Scientist: The target is a BrnT family toxin from bacteria: MNFEWDINKNISNQQKHGITFEEAQSIFDDLSAIIFEDNRFAYGEYRCIIIGQIYLETIQKYILGVVVYTERADTIRIISARKASKQERRLYE

The starting binder is a nanobody: QLQLVESGGGLVQAGGSMRLSCAASRNIADYVVGWHRQAPGKQRELVAKISDSGDGAADSVKGRFTISRDNTKNTVYLQMNSLKVEDTAVYYCAALDFFGAKNYWGQGTQVTVSS

In silico complex, binder last:
């Protein structure tokens, strides 16, 4: 499985949310993850949302996160990654 | 559309072994696939998973259960050894399709371990 992202988006995501896209890749190994389409079609492309466990290197622990991604050929393009809200945590449990 | 069909469940004595199979209706080589279980009155829990990144098992079954797959048959296996009464549950096959943005679940197969 191959991953890609915008380098500037990765930097800004780390600054805003404390999560790098390198770390966010770990969410795609969570069999308990919840995946659904982002029905907000305003982006000109289909986007997907995954709720699951992200391993954070800085604290060496998993947190529950939310990753927005899209498919580019055979590659997952990561768009954003953040900590899950209380409501999103309830969907996962 | 992906279908998952579990087989191999049933009644077994404690200390015994059992192998579960999960047959997929199409190629799942790019998926994260594995097994959850749910015992009566308990929450569903991860048992084991397999992907291109490797495999893993929950601590409660580590060393006793082994997950494997045969991509030529689109099938994932759960080998369960040294079974205990607390392993009694409905076992569900699950698969994550990241490009289709869907979770797939089988109907489940009952495993009953008697003492």
């Amino acid at each position: 499985m191959n991953f890609e992202w915008d380098i500037n988006k990765n930097i800004s995501n780390q600054q805003k949310h404390g999560i790098t896209f390198e770390e966010a890749q770990s969410i795609f190994d969570d069999l308990s993850a919840i995946i659904f389409e982002d029905n907000r079609f305003a982006y000109g492309e289909y986007r997907c949302i995954i709720i699951g466990q992200i391993y954070l290197e800085t604290i060496q622990k998993y947190i529950l996160g939310v990753v927005v991604y899209t498919e580019r050929a055979d590659t997952i393009r990561i768009i954003s990654a953040r900590k899950a809200s209380k409501q999103e945590r309830r969907l996962y449990e | 559309q992906l279908q998952l069909v579990e087989s191999g469940g049933g009644l077994v004595q404690a200390g015994g072994s059992m192998r579960l199979s999960c047959a997929a209706s199409r190629n799942i080589a790019d998926y994260v696939v594995g097994w959850h279980r749910q015992a009566p009155g308990k929450q569903r829990e991860l048992v084991a998973k397999i992907s291109d990144s490797g495999d893993g098992a929950a601590d409660s079954v580590k060393g006793r259960f082994t997950i494997s797959r045969d991509n030529t048959k689109n099938t994932v296996y759960l080998q369960m050894n040294s079974l205990k009464v607390e392993d009694t549950a409905v076992y569900y096959c699950a698969a994550l399709d990241f490009f289709g943005a869907k979770n797939y679940w089988g109907q489940g197969t009952q495993v009953t371990v008697s003492s």

With each chain numbered sequentially, not by an antibody scheme, where do they meet?

Colleague: The site takes in target strand residues such as I35, I50, Y69 and I76, helix residues F28 and D29, and loop residues including M1 and L31. The nanobody surrounds the target's L31 with framework and CDR side chains and lays CDR3 against the strands. Every structure and effect here comes from computational prediction, not measurement.

Scientist: The first trial is N103M. The binder's N103, in CDR3, hydrogen-bonds to the backbone of the target's A33 and I35. How would you describe the impact on binding?

Colleague: Strongly negative, the prediction says. No reliable bound arrangement emerges, so new contacts can't be read. Methionine lacks the amide that makes those bonds, which this particular design may depend on. The starting design stays as the template, meaning the best so far, on which the next substitution is made.

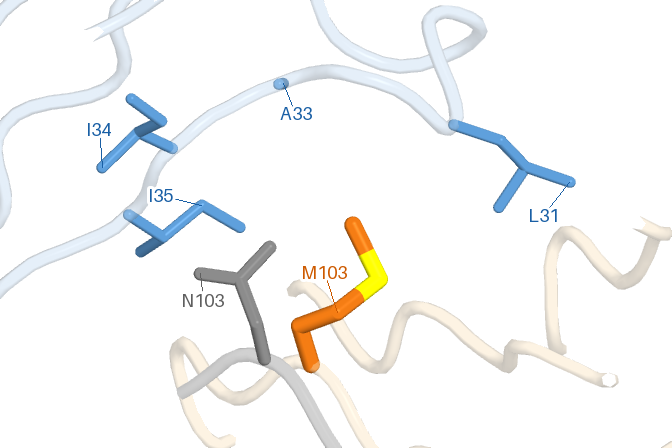
N103M beside target residues L31, A33, I34 and I35, with the old side chain gray, the new one orange and the target's residues blue. The close-ups each come from a single predicted structure, whose polar contacts are dashed; some don't hold up in repeat predictions, and the text doesn't count them.

Scientist: The binder's L96, also in CDR3, rests against the target's L31 and I35. Is L96F likely to make the binder stickier?

Colleague: No, it is predicted to be far less sticky, and the complex becomes uncertain. Both side chains are hydrophobic, so I suspect shape: a broad, rigid ring may not fit where leucine does.

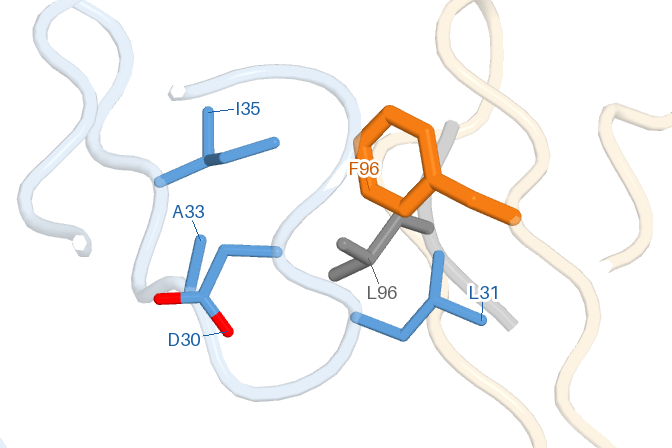
L96F with target residues D30, L31, A33 and I35.

Scientist: F99 in CDR3 lies against the target's E71, D74, T75 and I76. How does F99N alter the way the binder recognises the target?

Colleague: Predicted recognition worsens sharply, and the binder has no dependable placement. A ring can cover isoleucine and the carbon portions of polar side chains. Small, polar asparagine probably gives up that coverage, which this template may be unable to spare.

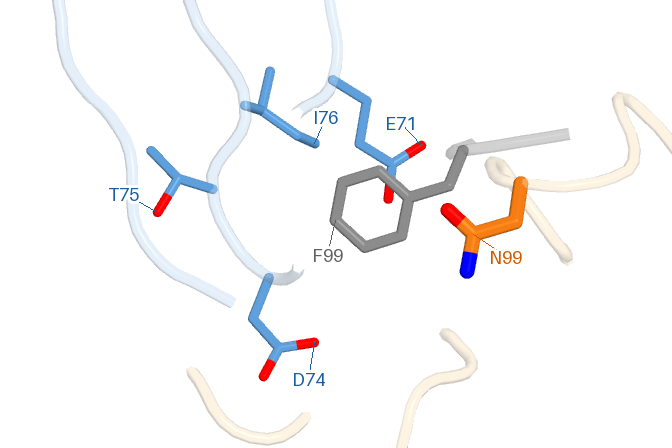
F99N with target residues E71, D74, T75 and I76.

Scientist: Back to the binder's N103 and its bonds to the target backbone at A33 and I35. With N103I, is binding tightened or loosened?

Colleague: Greatly loosened, by the look of the prediction, which settles on no clear complex. Like methionine, isoleucine has no side-chain hydrogen bonds to offer, again suggesting that the starting design leans on them.

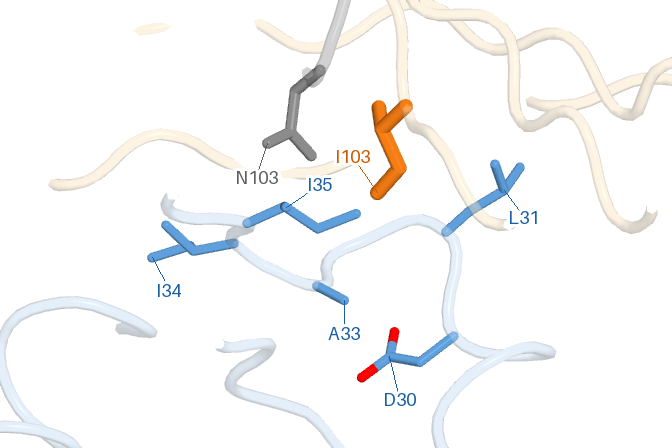
N103I with target residues D30, L31, A33, I34 and I35.

Scientist: A101 in CDR3 touches the target's F36 and C48. Suppose A101W were present. Would this become a poorer binder?

Colleague: Yes, a much poorer one is expected. There is no trustworthy structure to inspect, but a spot that suits a methyl group plausibly lacks room for tryptophan's double ring.

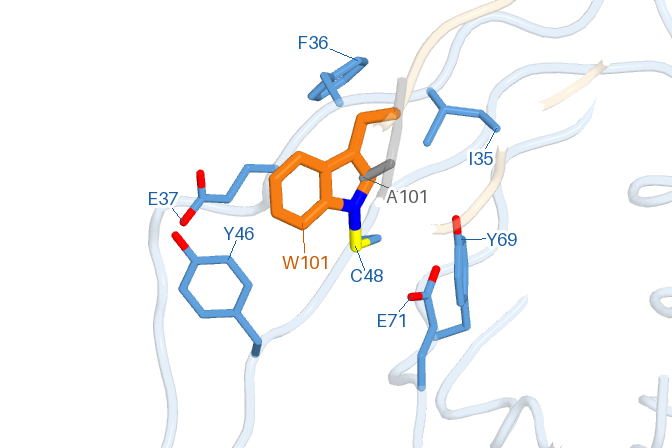
A101W among target residues including F36, Y46, C48 and Y69.

Scientist: G34 in CDR1 only grazes the target's L31. What impact would G34V have on binding?

Colleague: A heavily negative one, as modelled, with the binder's position left in doubt. Valine may crowd the binder residues gathered around that leucine, or strain a backbone that suits glycine.

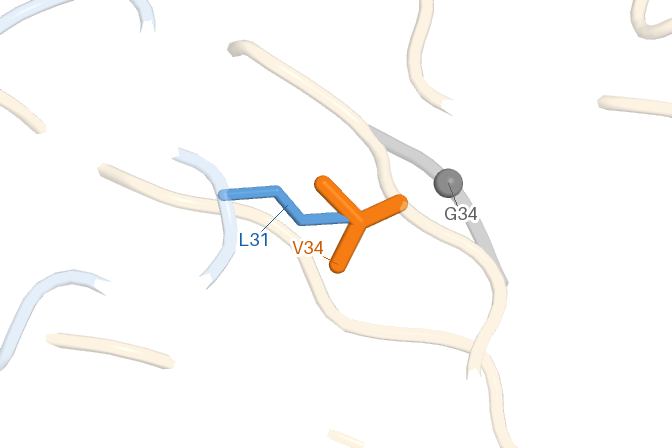
G34V laid onto the earlier design's pose, beside target residue L31.

Scientist: S53 in CDR2 hydrogen-bonds to the target's D29. Is S53R likely to make the binder stickier?

Colleague: Yes, far stickier in the prediction. Arginine forms a salt bridge with D29 and lies against the target's M1, F3 and D29. It probably gains both from its positive tip meeting an acid and from its long stem covering hydrophobic surface beyond serine's reach. S53R joins the template.

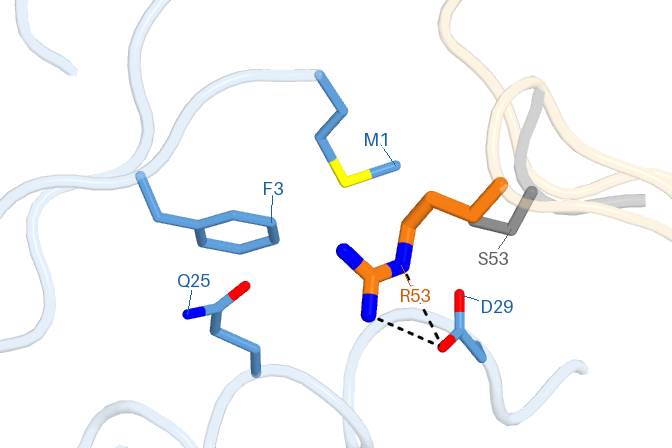
S53R with target residues M1, F3, Q25 and D29.

Scientist: F98 in CDR3 nestles among the target's M1, F28, I35, I50, Y69 and I76, with a backbone hydrogen bond to Y69. How does F98M alter recognition?

Colleague: Computed recognition is much worse than the new template's. Methionine keeps the backbone bond and touches M1, F28 and Y69, but loses the isoleucines. Elsewhere, the binder's A101 gains the target's I35, while its R53 and L96 stop packing against the target's D29 and L31, respectively. A slim, flexible chain seems to fill this hydrophobic pocket less well than a ring.

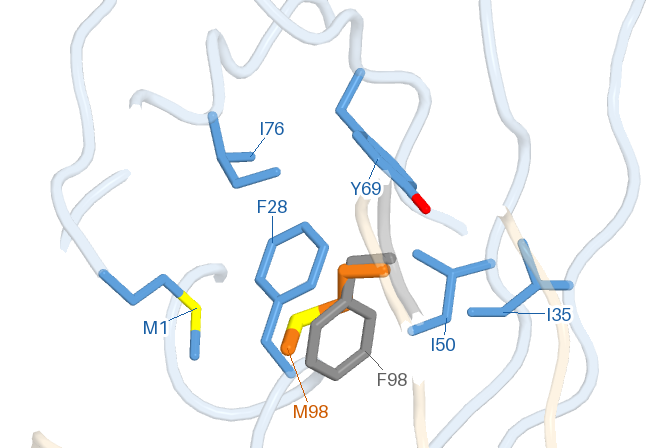
F98M with target residues M1, F28, I35, I50, Y69 and I76.

Scientist: V32 in CDR1 leans on the target's L31. With V32Y, is binding tightened or loosened?

Colleague: Loosened a great deal, going by the prediction. No convincing complex forms, so I can only infer that tyrosine is too long and rigid for the space beside that leucine.

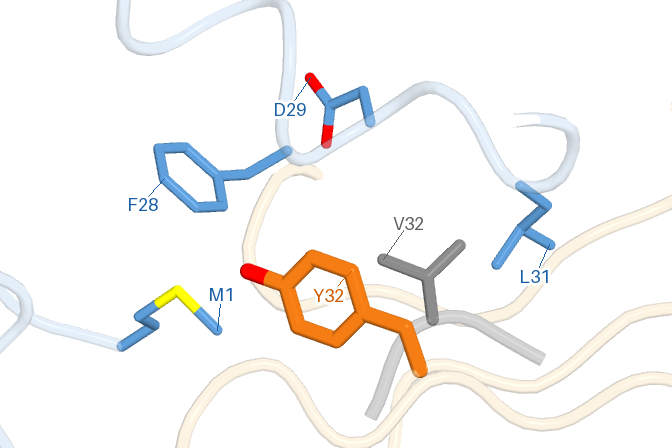
V32Y with target residues M1, F28, D29 and L31.

Scientist: Suppose F98W were present, replacing the binder's ring in the pocket lined by the target's F28, I35, I50 and their neighbours. Would the binder be poorer?

Colleague: Yes, it is predicted to be poorer. Tryptophan retains the target's M1, F28, Y69 and I76 and the bond to Y69, and adds a hydrogen bond to the F28 backbone, but loses I35 and I50. The binder's A101 picks up the target's I35, while its L96 lets go of L31. An aromatic ring apparently serves better than methionine, yet the extra bond doesn't seem to repay the altered fit.

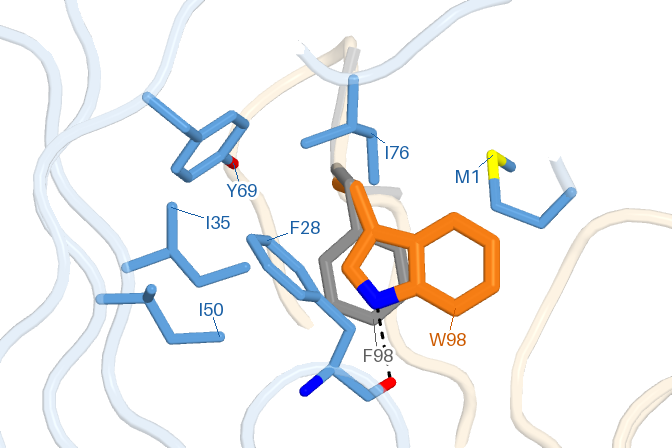
F98W with target residues M1, F28, I35, I50, Y69 and I76.

Scientist: V33 in CDR1 makes only glancing contact with the target's L31. How would you describe the impact of V33T?

Colleague: Positive, according to the prediction, so the template now carries V33T+S53R. Threonine is similar in shape, with a hydroxyl in place of a methyl, and its contact with L31 is just as marginal. The contacts don't explain the gain.

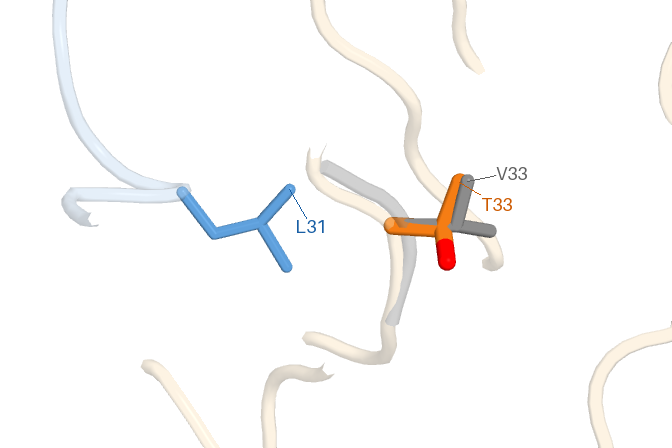
V33T beside target residue L31.

Scientist: In this template, the binder's L96 touches the target's L31, A33 and I35. Is L96F likely to make this version stickier?

Colleague: No, the expectation is again far less sticky, with no well-defined binding arrangement. The same result in both backgrounds supports the idea that the space suits leucine's shape and can't take the ring.

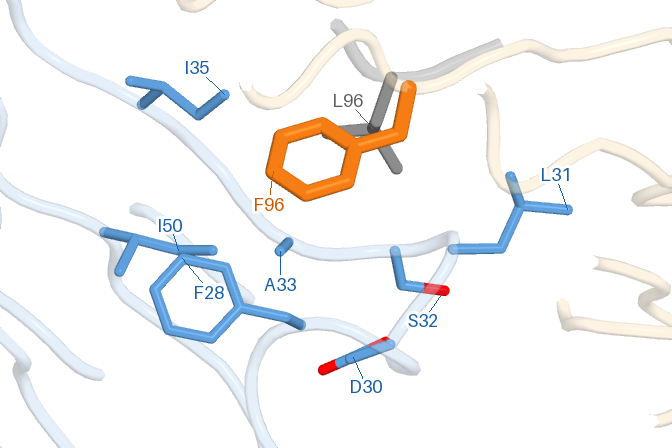
L96F among target residues including L31, A33, I35 and I50.

Scientist: How does V32L alter recognition, given that the binder's valine sits against the target's L31?

Colleague: Modelled recognition improves greatly. Leucine keeps L31 and extends to the target's D29 and D30. Relative to the template, the binder's R53 also gains contact with the target's M1, and its A101 with F36. Leucine probably supplies extra reach without tyrosine's rigid bulk. V32L is carried forward.

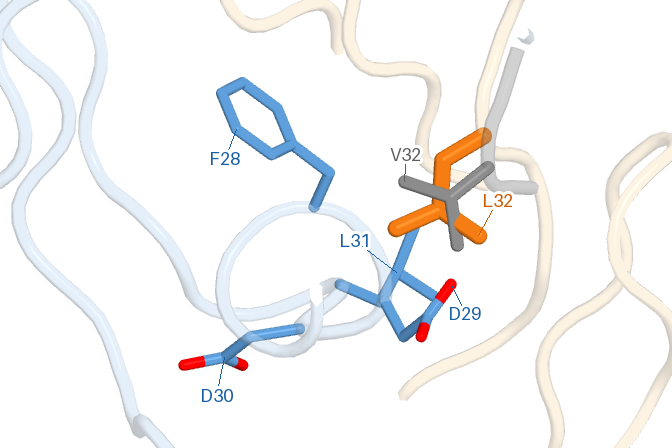
V32L with target residues F28, D29, D30 and L31.

Scientist: G34P replaces the CDR1 glycine that just brushes the target's L31. Is binding tightened or loosened?

Colleague: Severely loosened, as computed, and the binder can't be placed with any assurance. Proline adds bulk, restricts the backbone and removes its amide hydrogen. Taken with valine, this suggests the position needs glycine's smallness or freedom.

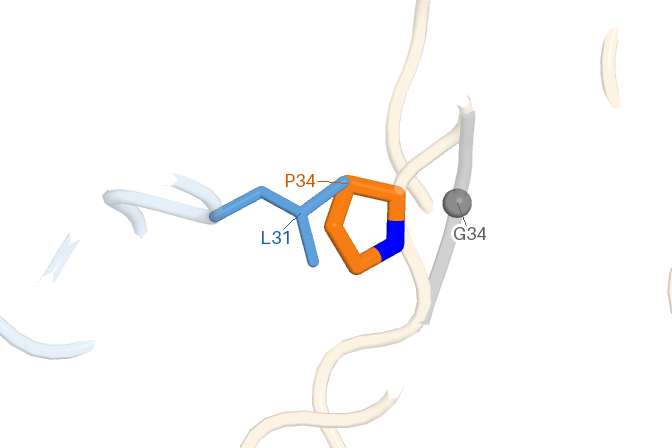
G34P laid onto the earlier design's pose, beside target residue L31.

Scientist: The binder's N103 still bonds to the target backbone at A33 and I35. Suppose N103L were present. Would this become a poorer binder?

Colleague: No, it is predicted to be about as good as before, and the template keeps asparagine. Leucine makes no consistent target contact, so those bonds look dispensable here. Perhaps the substitutions carried forward provide support the starting design lacks. But side chain and template both differ from the methionine and isoleucine trials, so we can't separate the causes.

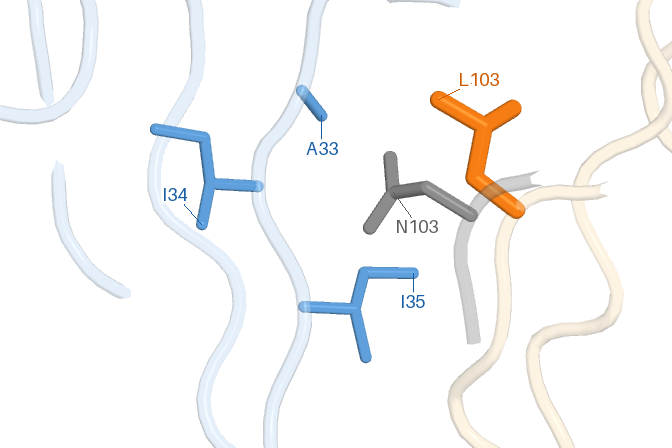
N103L with target residues A33, I34 and I35.

Scientist: The binder's F99 covers the target's E71, D74, T75 and I76, and here also has a backbone hydrogen bond to Y46. What is the impact of F99G on binding?

Colleague: Negligible, the prediction suggests, so F99 stays. Glycine only skims the target's Y46, C48 and E71. This template may be able to spare the ring, or glycine may allow a loop shape that asparagine doesn't. The contacts alone don't account for it.

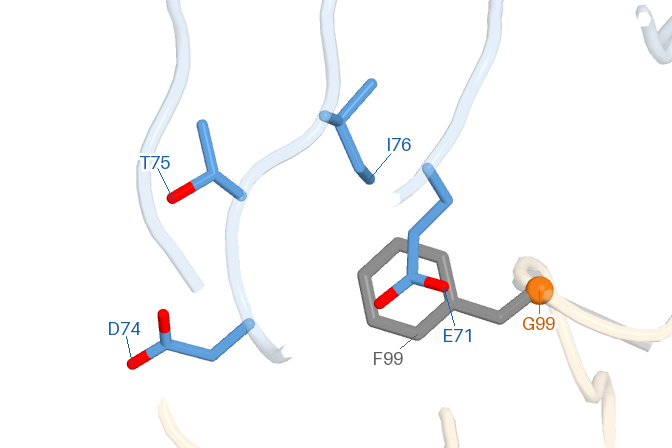
F99G with target residues E71, D74, T75 and I76.

Scientist: Which design ranks best overall?

Colleague: V32L+V33T+S53R, which ranks far above the start and has a confidently predicted interface: QLQLVESGGGLVQAGGSMRLSCAASRNIADYLTGWHRQAPGKQRELVAKISDRGDGAADSVKGRFTISRDNTKNTVYLQMNSLKVEDTAVYYCAALDFFGAKNYWGQGTQVTVSS

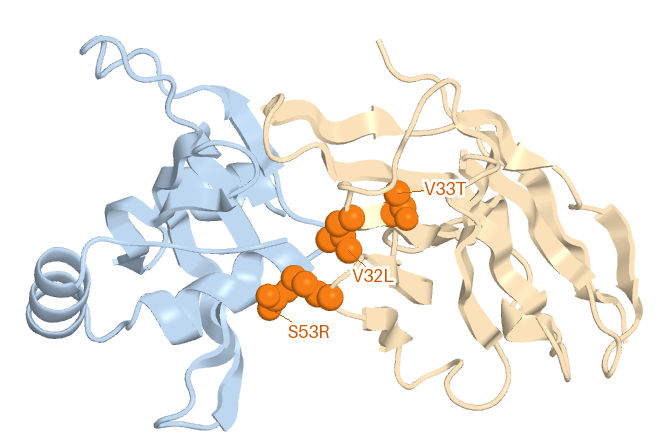
The whole final complex, with the target pale blue, the binder pale orange and the side chains of V32L+V33T+S53R as orange spheres.

Scientist: So what does this target want from a binder?

Colleague: The predictions favor a snug enclosure for the target's L31, built from the binder's L32, H36, L46, K49, A94 and L96, and phenylalanine at binder position 98 for the pocket around the target's F28, I35, I50 and Y69. Near the target's D29, they favor arginine at 53, for charge and reach, and medium-sized, aliphatic leucine at 32. Threonine is preferred to valine at 33, for unclear reasons. The binder's H36, K49 and D52 add hydrogen bonds, though no trial tests them.

They also favor keeping glycine at binder position 34, and avoiding bulky aromatics at 32, 96 and 101 and methionine or tryptophan at 98. The binder's F99 and N103 are the safer choices, since the replacements tried on the starting design cost heavily, although the best design tolerates either F99G or N103L with little predicted change in binding.